Q: The target is a Crp/Fnr family transcriptional regulator from Enterobacteriaceae: MSSANQPFRGSPYAQEFISHLQPYCTTYRTGRGEQFDLQVNGQGMCYLLLEGTIAIYRRSDNMMLSTALSPALFGLANLTDIYFDDYFKTVTPCQIGVLTARRVEEIIKEKALWGLLSKQLMFVYNRLYHNVMPQGTPTAYEMIRQQLIKLMEEEVDYRHSVTAETY

The starting design is an 80-residue minibinder: MSKKEEIEAFMRFLFKLLEAAGDIEELKEFMDEVVKEIEEYYKDNKDSEDFKILKFLAKSFKKDPEKFLKKLLKRAEELQ

The two are predicted to dock like this:
């Protein structure tokens, strides 16, 4: 089962991210039932949920993954080079800010916001560890470890490639 | 050491590594201090997979913190 029964609410760090991003975004007021894609014309998008509630869907089978309450920030996974094609629909009227992920990364670099990003990551992992997956599940700890092991395996290939090319 | 203590230590060190990685311009020696703390904690258990994971992360963040923060962001999104 997924974590679909836990509505997502942004952390204080997500709210701080929004304050940095909001002056640069295009803002839309929406009704209910409007759809927003995380990939548009080959570009990864990031969205600021400023007011209202959305439901997030997986594109492959249109399964609702979760709901989210304002304020919240979506699409940060698009800062990676991995294709991510989920979408969301508004559940209420919403106010939504829109940026490309490329623009978000530029702002993070310009304002030196990598520390805020790492605080947001700590909040997510802490919530997973303590509040979403209590002792009876195997577990947030094991899931986190397995993701980190995958990262290690990927970087063995990266290190061999970099070593051969640069030094 | 109980399993609970083992898990808590891993999560604590992961959080310290993330904190150090996020403040790369100001506190690079802070990462070295975190690495020393990890090495002391695992000094009698250097074969621990948790220790190997934490050492890999520390090395990766020292080399390219922006890249690895983005990679962890992807991994965190997959857990949600």
């Amino acid at each position: 089962m997924s974590s679909a029964n836990q509505p997502f609410r942004g952390s204080p760090y997500a709210q701080e991210f929004i304050s940095h991003l909001q002056p640069y975004c295009t803002t839309y007021r929406t009704g209910r039932g409007e759809q927003f894609d995380l990939q548009v014309n080959g570009q990864g998008m990031c969205y600021l949920l400023l007011e209202g509630t959305i439901a997030i869907y997986r594109r492959s089978d249109n399964m609702m993954l979760s709901t989210a309450l304002s304020p919240a920030l979506f699409g940060l996974a698009n800062l990676t080079d991995i294709y991510f094609d989920d979408y969301f629909k508004t559940v209420t009227p919403c106010q939504i800010g829109v940026l490309t992920a490329r623009r978000v990364e530029e702002i993070i670099k310009e304002k030196a916001l990598w520390g805020l990003l790492s605080k947001q990551l700590m909040f997510v992992y802490n919530r997973l560890y303590h509040n979403v997956m209590p002792q009876g599940t195997p577990t947030a700890y094991e899931m986190i470890r397995q993701q980190l092991i995958k990262l290690m395996e990927e970087e063995v290939d990266y290190r061999h490639s970099v070593t051969a090319e640069t030094y | 050491m109980s399993k609970k203590e083992e898990i808590e230590a891993f999560m604590r060190f992961l959080f310290k590594l993330l904190e150090a990685a996020g403040d790369i311009e100001e506190l690079k020696e802070f990462m070295d201090e975190v690495v020393k703390e990890i090495e002391e904690y695992y000094k009698d258990n250097k074969d621990s997979e948790d220790f190997k994971i934490l050492k890999f992360l520390a090395k990766s963040f020292k080399k390219d913190p922006e890249k690895f923060l983005k990679k962890l962001l992807k991994r965190a999104e997959e857990l949600q």

Where do they meet?

A: Every structure and binding outcome here is computed, and none is measured. The site is mostly helical, with nonpolar target residues such as W114, L121, Y125, L148 and L151 alongside charged ones such as E105, R145 and E155. The binder covers it with helices 1, 3 and 4.

Q: The first step mutates the binder with I24->L and E49->M. What happens?

A: Computed binding goes up, and both enter the working design. In helix 1, L24 reaches target W114, whereas I24 has no lasting partner. In helix 3, M49 trades glutamate's salt bridge with target R145 for packing against R145 and I149. Either mutation could supply the gain.

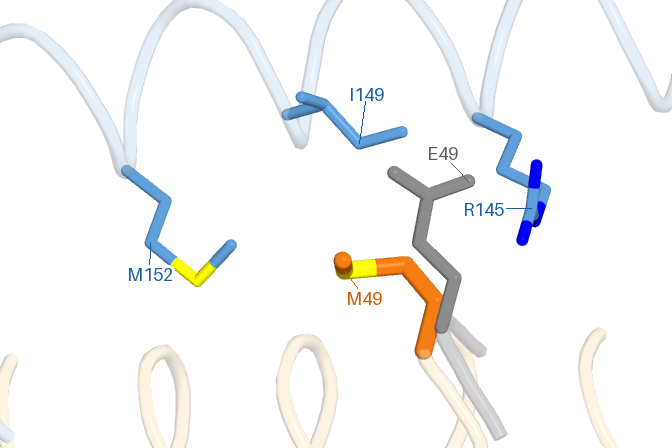
E49->M beside target R145 and I149, with the old side chain gray, the new one orange and target residues blue. Throughout, dashed lines are the polar contacts of just the one model drawn; the text goes by what most predictions agree on, which may be fewer bonds.

Q: What about Q80->L, at the binder's C-terminus?

A: It is expected to hurt, so Q80 stays. Glutamine only grazes target L128, yet with leucine the binder has no reliable placement. So faint a contact doesn't explain the result.

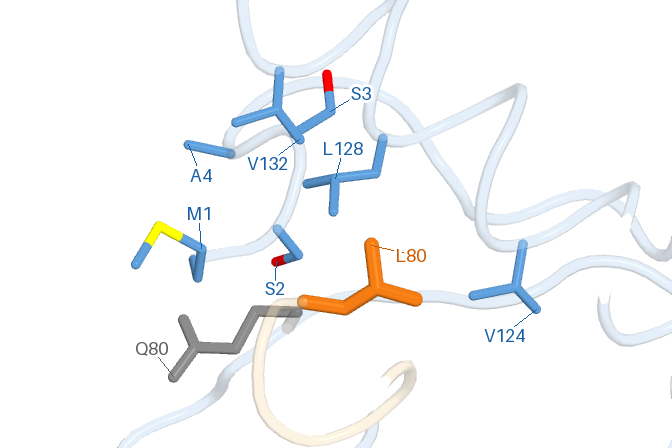
Q80->L near target S3, V124 and L128.

Q: And E19->F, I53->V and L72->G together?

A: They come out far behind in the prediction, with no dependable pose. In the working design, E19 touches target M122, I53 meets target L148 and I149, and L72 rests on target L151. Valine and glycine probably remove useful packing, and glycine may loosen helix 4, but the effects can't be separated.

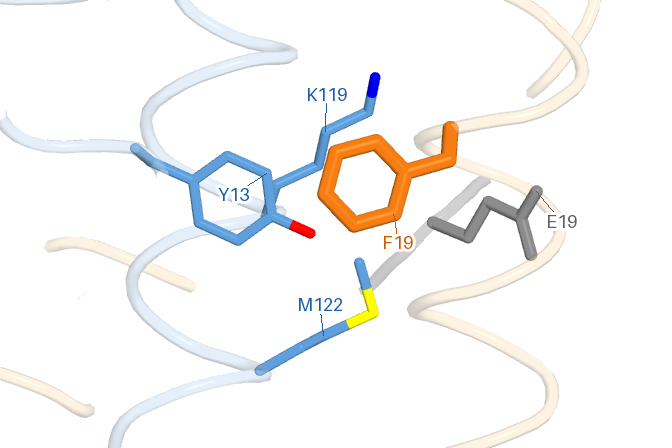
E19->F overlaid on the earlier pose, near target K119 and M122.

Q: What does L69->I do in helix 4?

A: The design is predicted to bind much more tightly, and I69 is kept. The side chain still meets target W114 and S118 but exchanges L121 for L117. Binder L72 gains target Y125, while binder L24 and L57 lose target W114 and L148, respectively. Isoleucine branches closer to the backbone, which may fit this patch better.

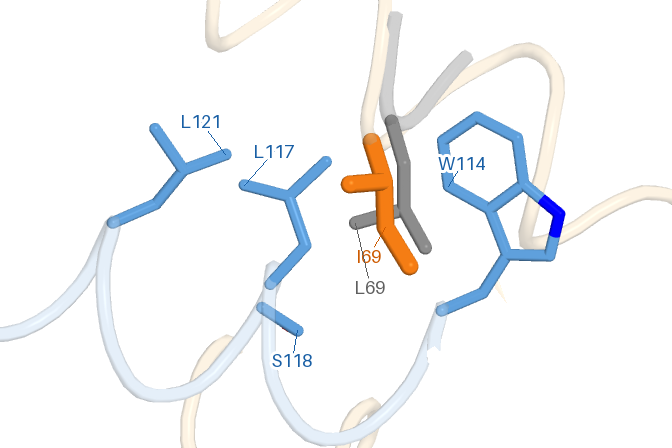
L69->I among target W114, L117, S118 and L121.

Q: How do E26->K and K55->E fare?

A: Computed binding goes down sharply, and the pair is dropped. Position 26 has no regular target partner either way, while E55 gains a hydrogen bond to target Y167. Helix 1 loses contacts, including binder D23's salt bridge with target K119. The charge reversals may shift that helix indirectly.

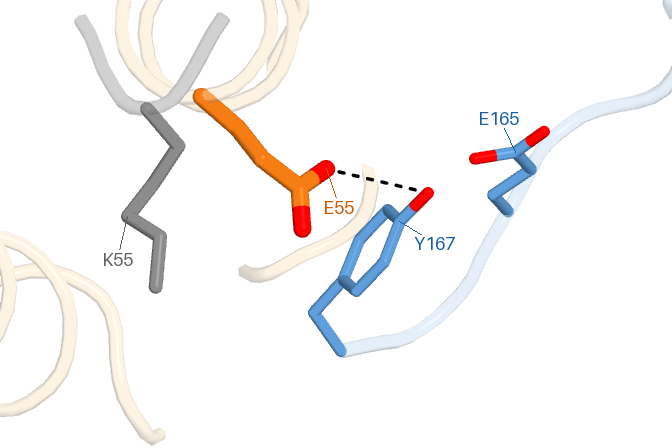
K55->E near target E165 and Y167.

Q: What if K55->E comes with L17->Y?

A: The predicted effect is strongly negative, and the binder's placement becomes uncertain. Neither original residue steadily touches the target, so the contacts offer no explanation.

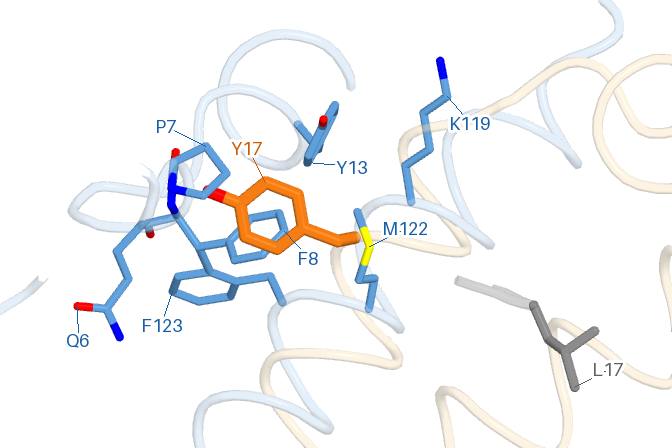
L17->Y overlaid on the earlier pose, near target F8, M122 and F123.

Q: And F15->Y, in helix 1?

A: It is expected to help and joins the working design. The ring keeps target Y125 and N126, gives up Y129, and now hydrogen-bonds to N126. Tyrosine's hydroxyl plausibly suits that polar amide. Nearby, binder L14 takes over from L18 against target Y125, and binder L72 leaves target L151.

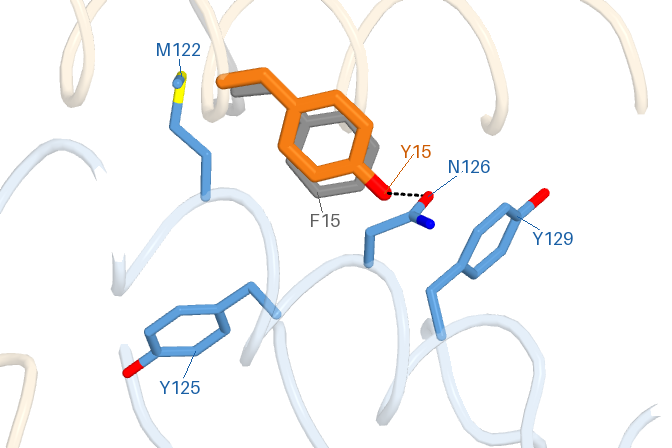
F15->Y beside target Y125, N126 and Y129.

Q: What comes of L14->H with L72->V?

A: This variant is predicted to bind far more weakly and has no trustworthy pose. Both leucines lie against target Y125, and L14 also meets target L148. A polar histidine and a shorter valine probably suit this nonpolar center poorly.

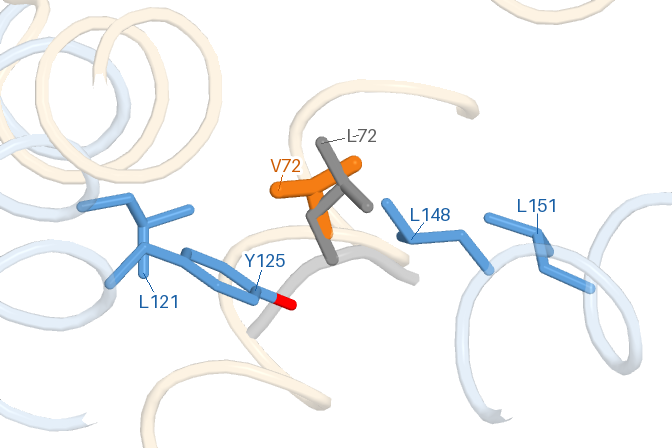
L72->V overlaid on the earlier pose, near target Y125 and L151.

Q: How about F56->W, in helix 3?

A: Computed binding goes down steeply. Phenylalanine nestles against target L151, M152 and E155, whereas tryptophan yields no convincing complex. The larger ring may not fit.

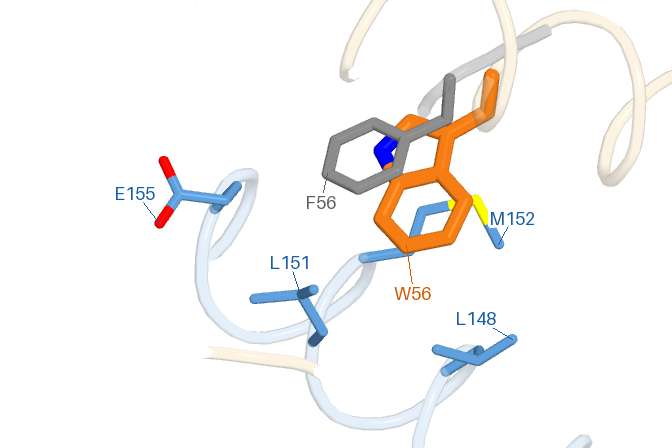
F56->W overlaid on the earlier pose, beside target L151, M152 and E155.

Q: Suppose a step combines F10->E, L18->I and L72->M?

A: It is expected to hurt badly, and the pose is unresolved. Binder F10 normally meets target Y141 and L148, binder L18 meets target L121 and M122, and binder L72 meets target Y125. Burying a charge at position 10 could be costly, though either leucine change may contribute.

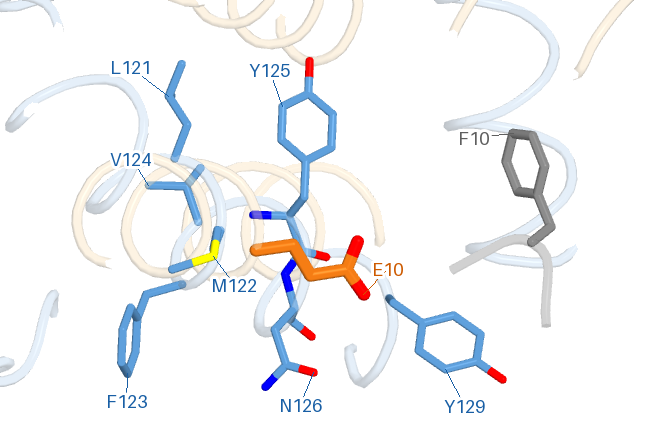
F10->E overlaid on the earlier pose, near target Y125, N126 and Y129.

Q: What does F68->W do in helix 4?

A: It comes out far behind in the prediction, without a reliable placement. Phenylalanine sits against target L151 and E155, the patch binder F56 also uses, again suggesting little spare room.

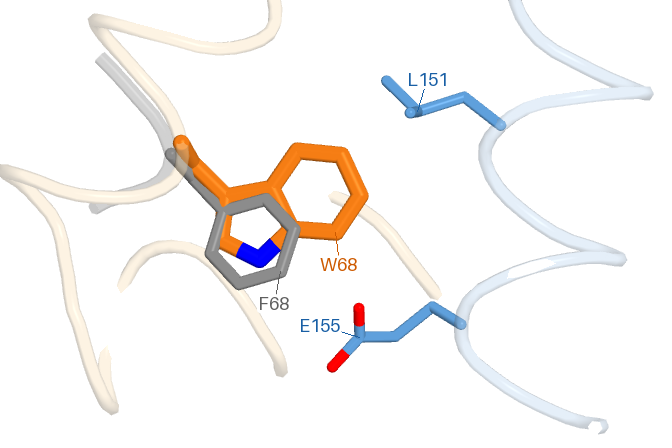
F68->W beside target L151 and E155.

Q: And L18->T, F56->Y and L79->I?

A: Much weaker binding is predicted, with no clear pose. Binder L79 ordinarily fits among target L128, M143, I144 and Q147. Reshaping it while adding hydroxyls at packing positions 18 and 56 may disturb several patches, so no single mutation takes the blame.

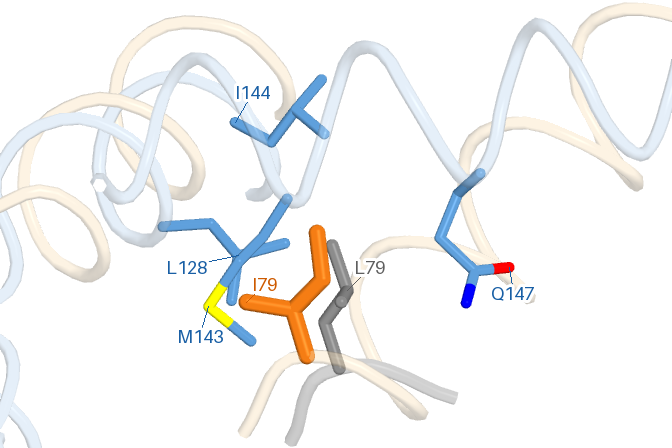
Binder L79->I overlaid on the earlier pose, among target L128, M143, I144 and Q147.

Q: What about K55->E, E66->H and E78->L?

A: The trio comes out ahead in the prediction and is carried forward. L78 retains target I82 and adds Q147, H66 lies against target W114 as glutamate does, and E55 has no lasting partner. Binder M11 also picks up target I144. Leucine's extra packing is a plausible cause, though not isolated. K55->E is tolerated here, which points toward its companions in the earlier losses.

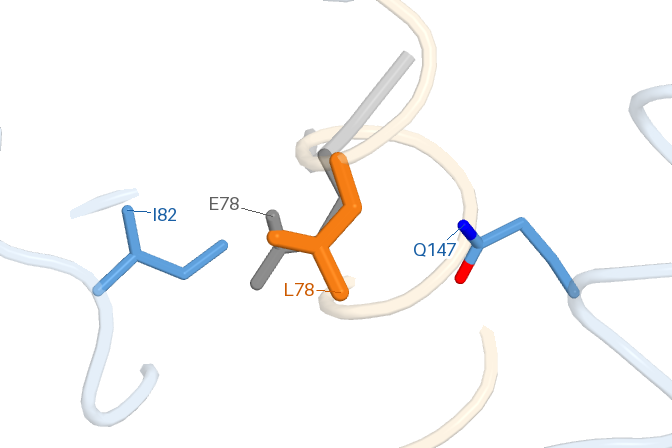
E78->L beside target I82 and Q147.

Q: How do G22->A and F68->A fare?

A: Their predicted effect is large and negative. A22 presses on target G115 and K119, which glycine only brushes, but A68 no longer reaches target L151 or E155. Binder D23 also loses its salt bridge to target K119. The missing ring, crowding at position 22, or both may be responsible.

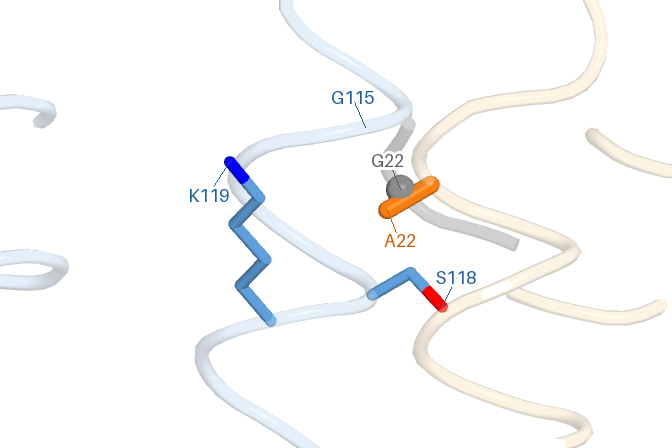
G22->A near target G115, S118 and K119.

Q: And the helix 4 neighbors L73->V and K74->Y?

A: Computed binding goes down a long way. V73 keeps target L121 and gains L117 but loses L76, L79 and T80. Y74 touches target A77 and I82, giving up lysine's salt bridge with target D81. Lost reach and lost charge pairing are both plausible causes.

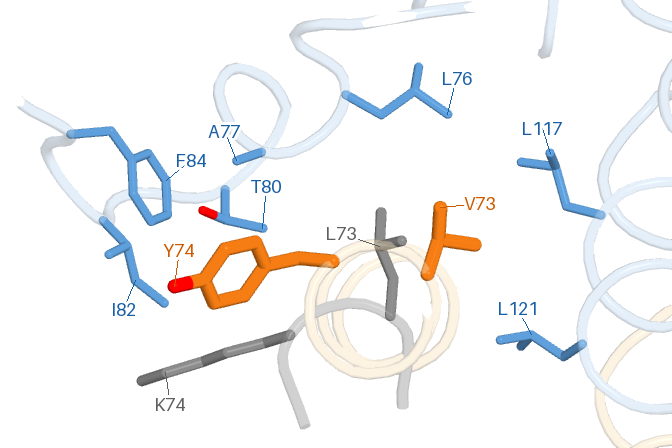
L73->V and K74->Y among target L76, T80, I82 and L121.

Q: What does L78->S do?

A: It is expected to hurt greatly, leaving the pose in doubt. Small, polar serine probably can't replace leucine against target I82 and Q147. Since glutamate also supports a pose here, serine's shortness or weak helix preference may matter more than its polarity.

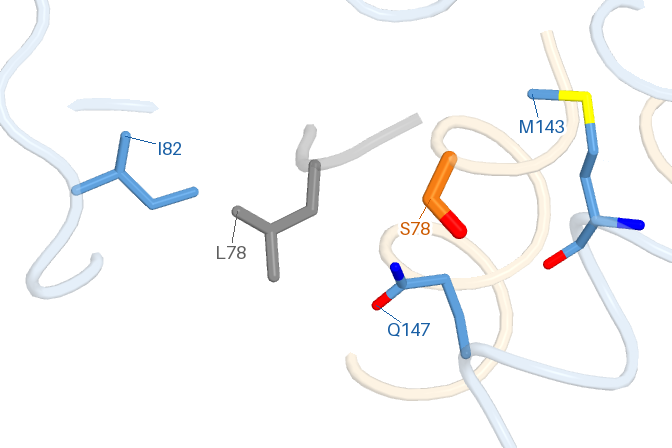
L78->S overlaid on the earlier pose, near target I82 and Q147.

Q: What happens with K63->E, R75->Q and A76->Q?

A: The variant is predicted to bind much more weakly. E63 gains a salt bridge with target R159, and Q76 hydrogen-bonds to target L121's backbone. However, Q75 lacks arginine's salt bridge to target E154, hydrogen bond to Q147 and contact with L151. Those losses, or added bulk at position 76, may outweigh the gains.

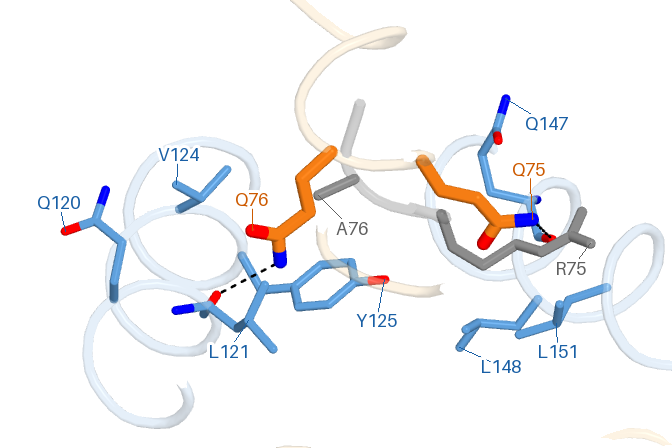
R75->Q and A76->Q among target L121, Y125, Q147 and L151.

Q: Which design is best overall?

A: The working design with I24->L, E49->M, L69->I, F15->Y, K55->E, E66->H and E78->L is predicted to bind far more tightly than the start, with a confidently modelled interface: MSKKEEIEAFMRFLYKLLEAAGDLEELKEFMDEVVKEIEEYYKDNKDSMDFKILEFLAKSFKKDPHKFIKKLLKRAELLQ

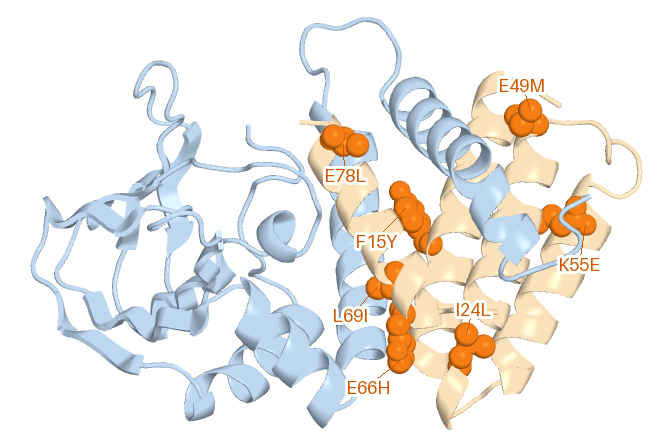
The whole final complex, with the target pale blue, the binder pale orange and side chains that differ from the start as orange spheres.

Q: What does this target want from a binder?

A: The predictions favor closely fitted nonpolar side chains: binder F10, L14, L18, I53, L72, L73 and L79 across the center, and phenylalanines at 56 and 68 against target L151. The individually supported gains are isoleucine at 69, by target W114 and L117, and tyrosine at 15, bonding to target N126. Binder M49 and L78 are favored only as parts of combinations.

Around that core, the predictions favor keeping binder D23, D50, K70, K71, K74 and R75 paired with opposite charges, though none is tested alone. They argue against tryptophan at 56 or 68, serine at 78 and leucine at 80, and, less directly, against shrinking the core side chains or making them polar.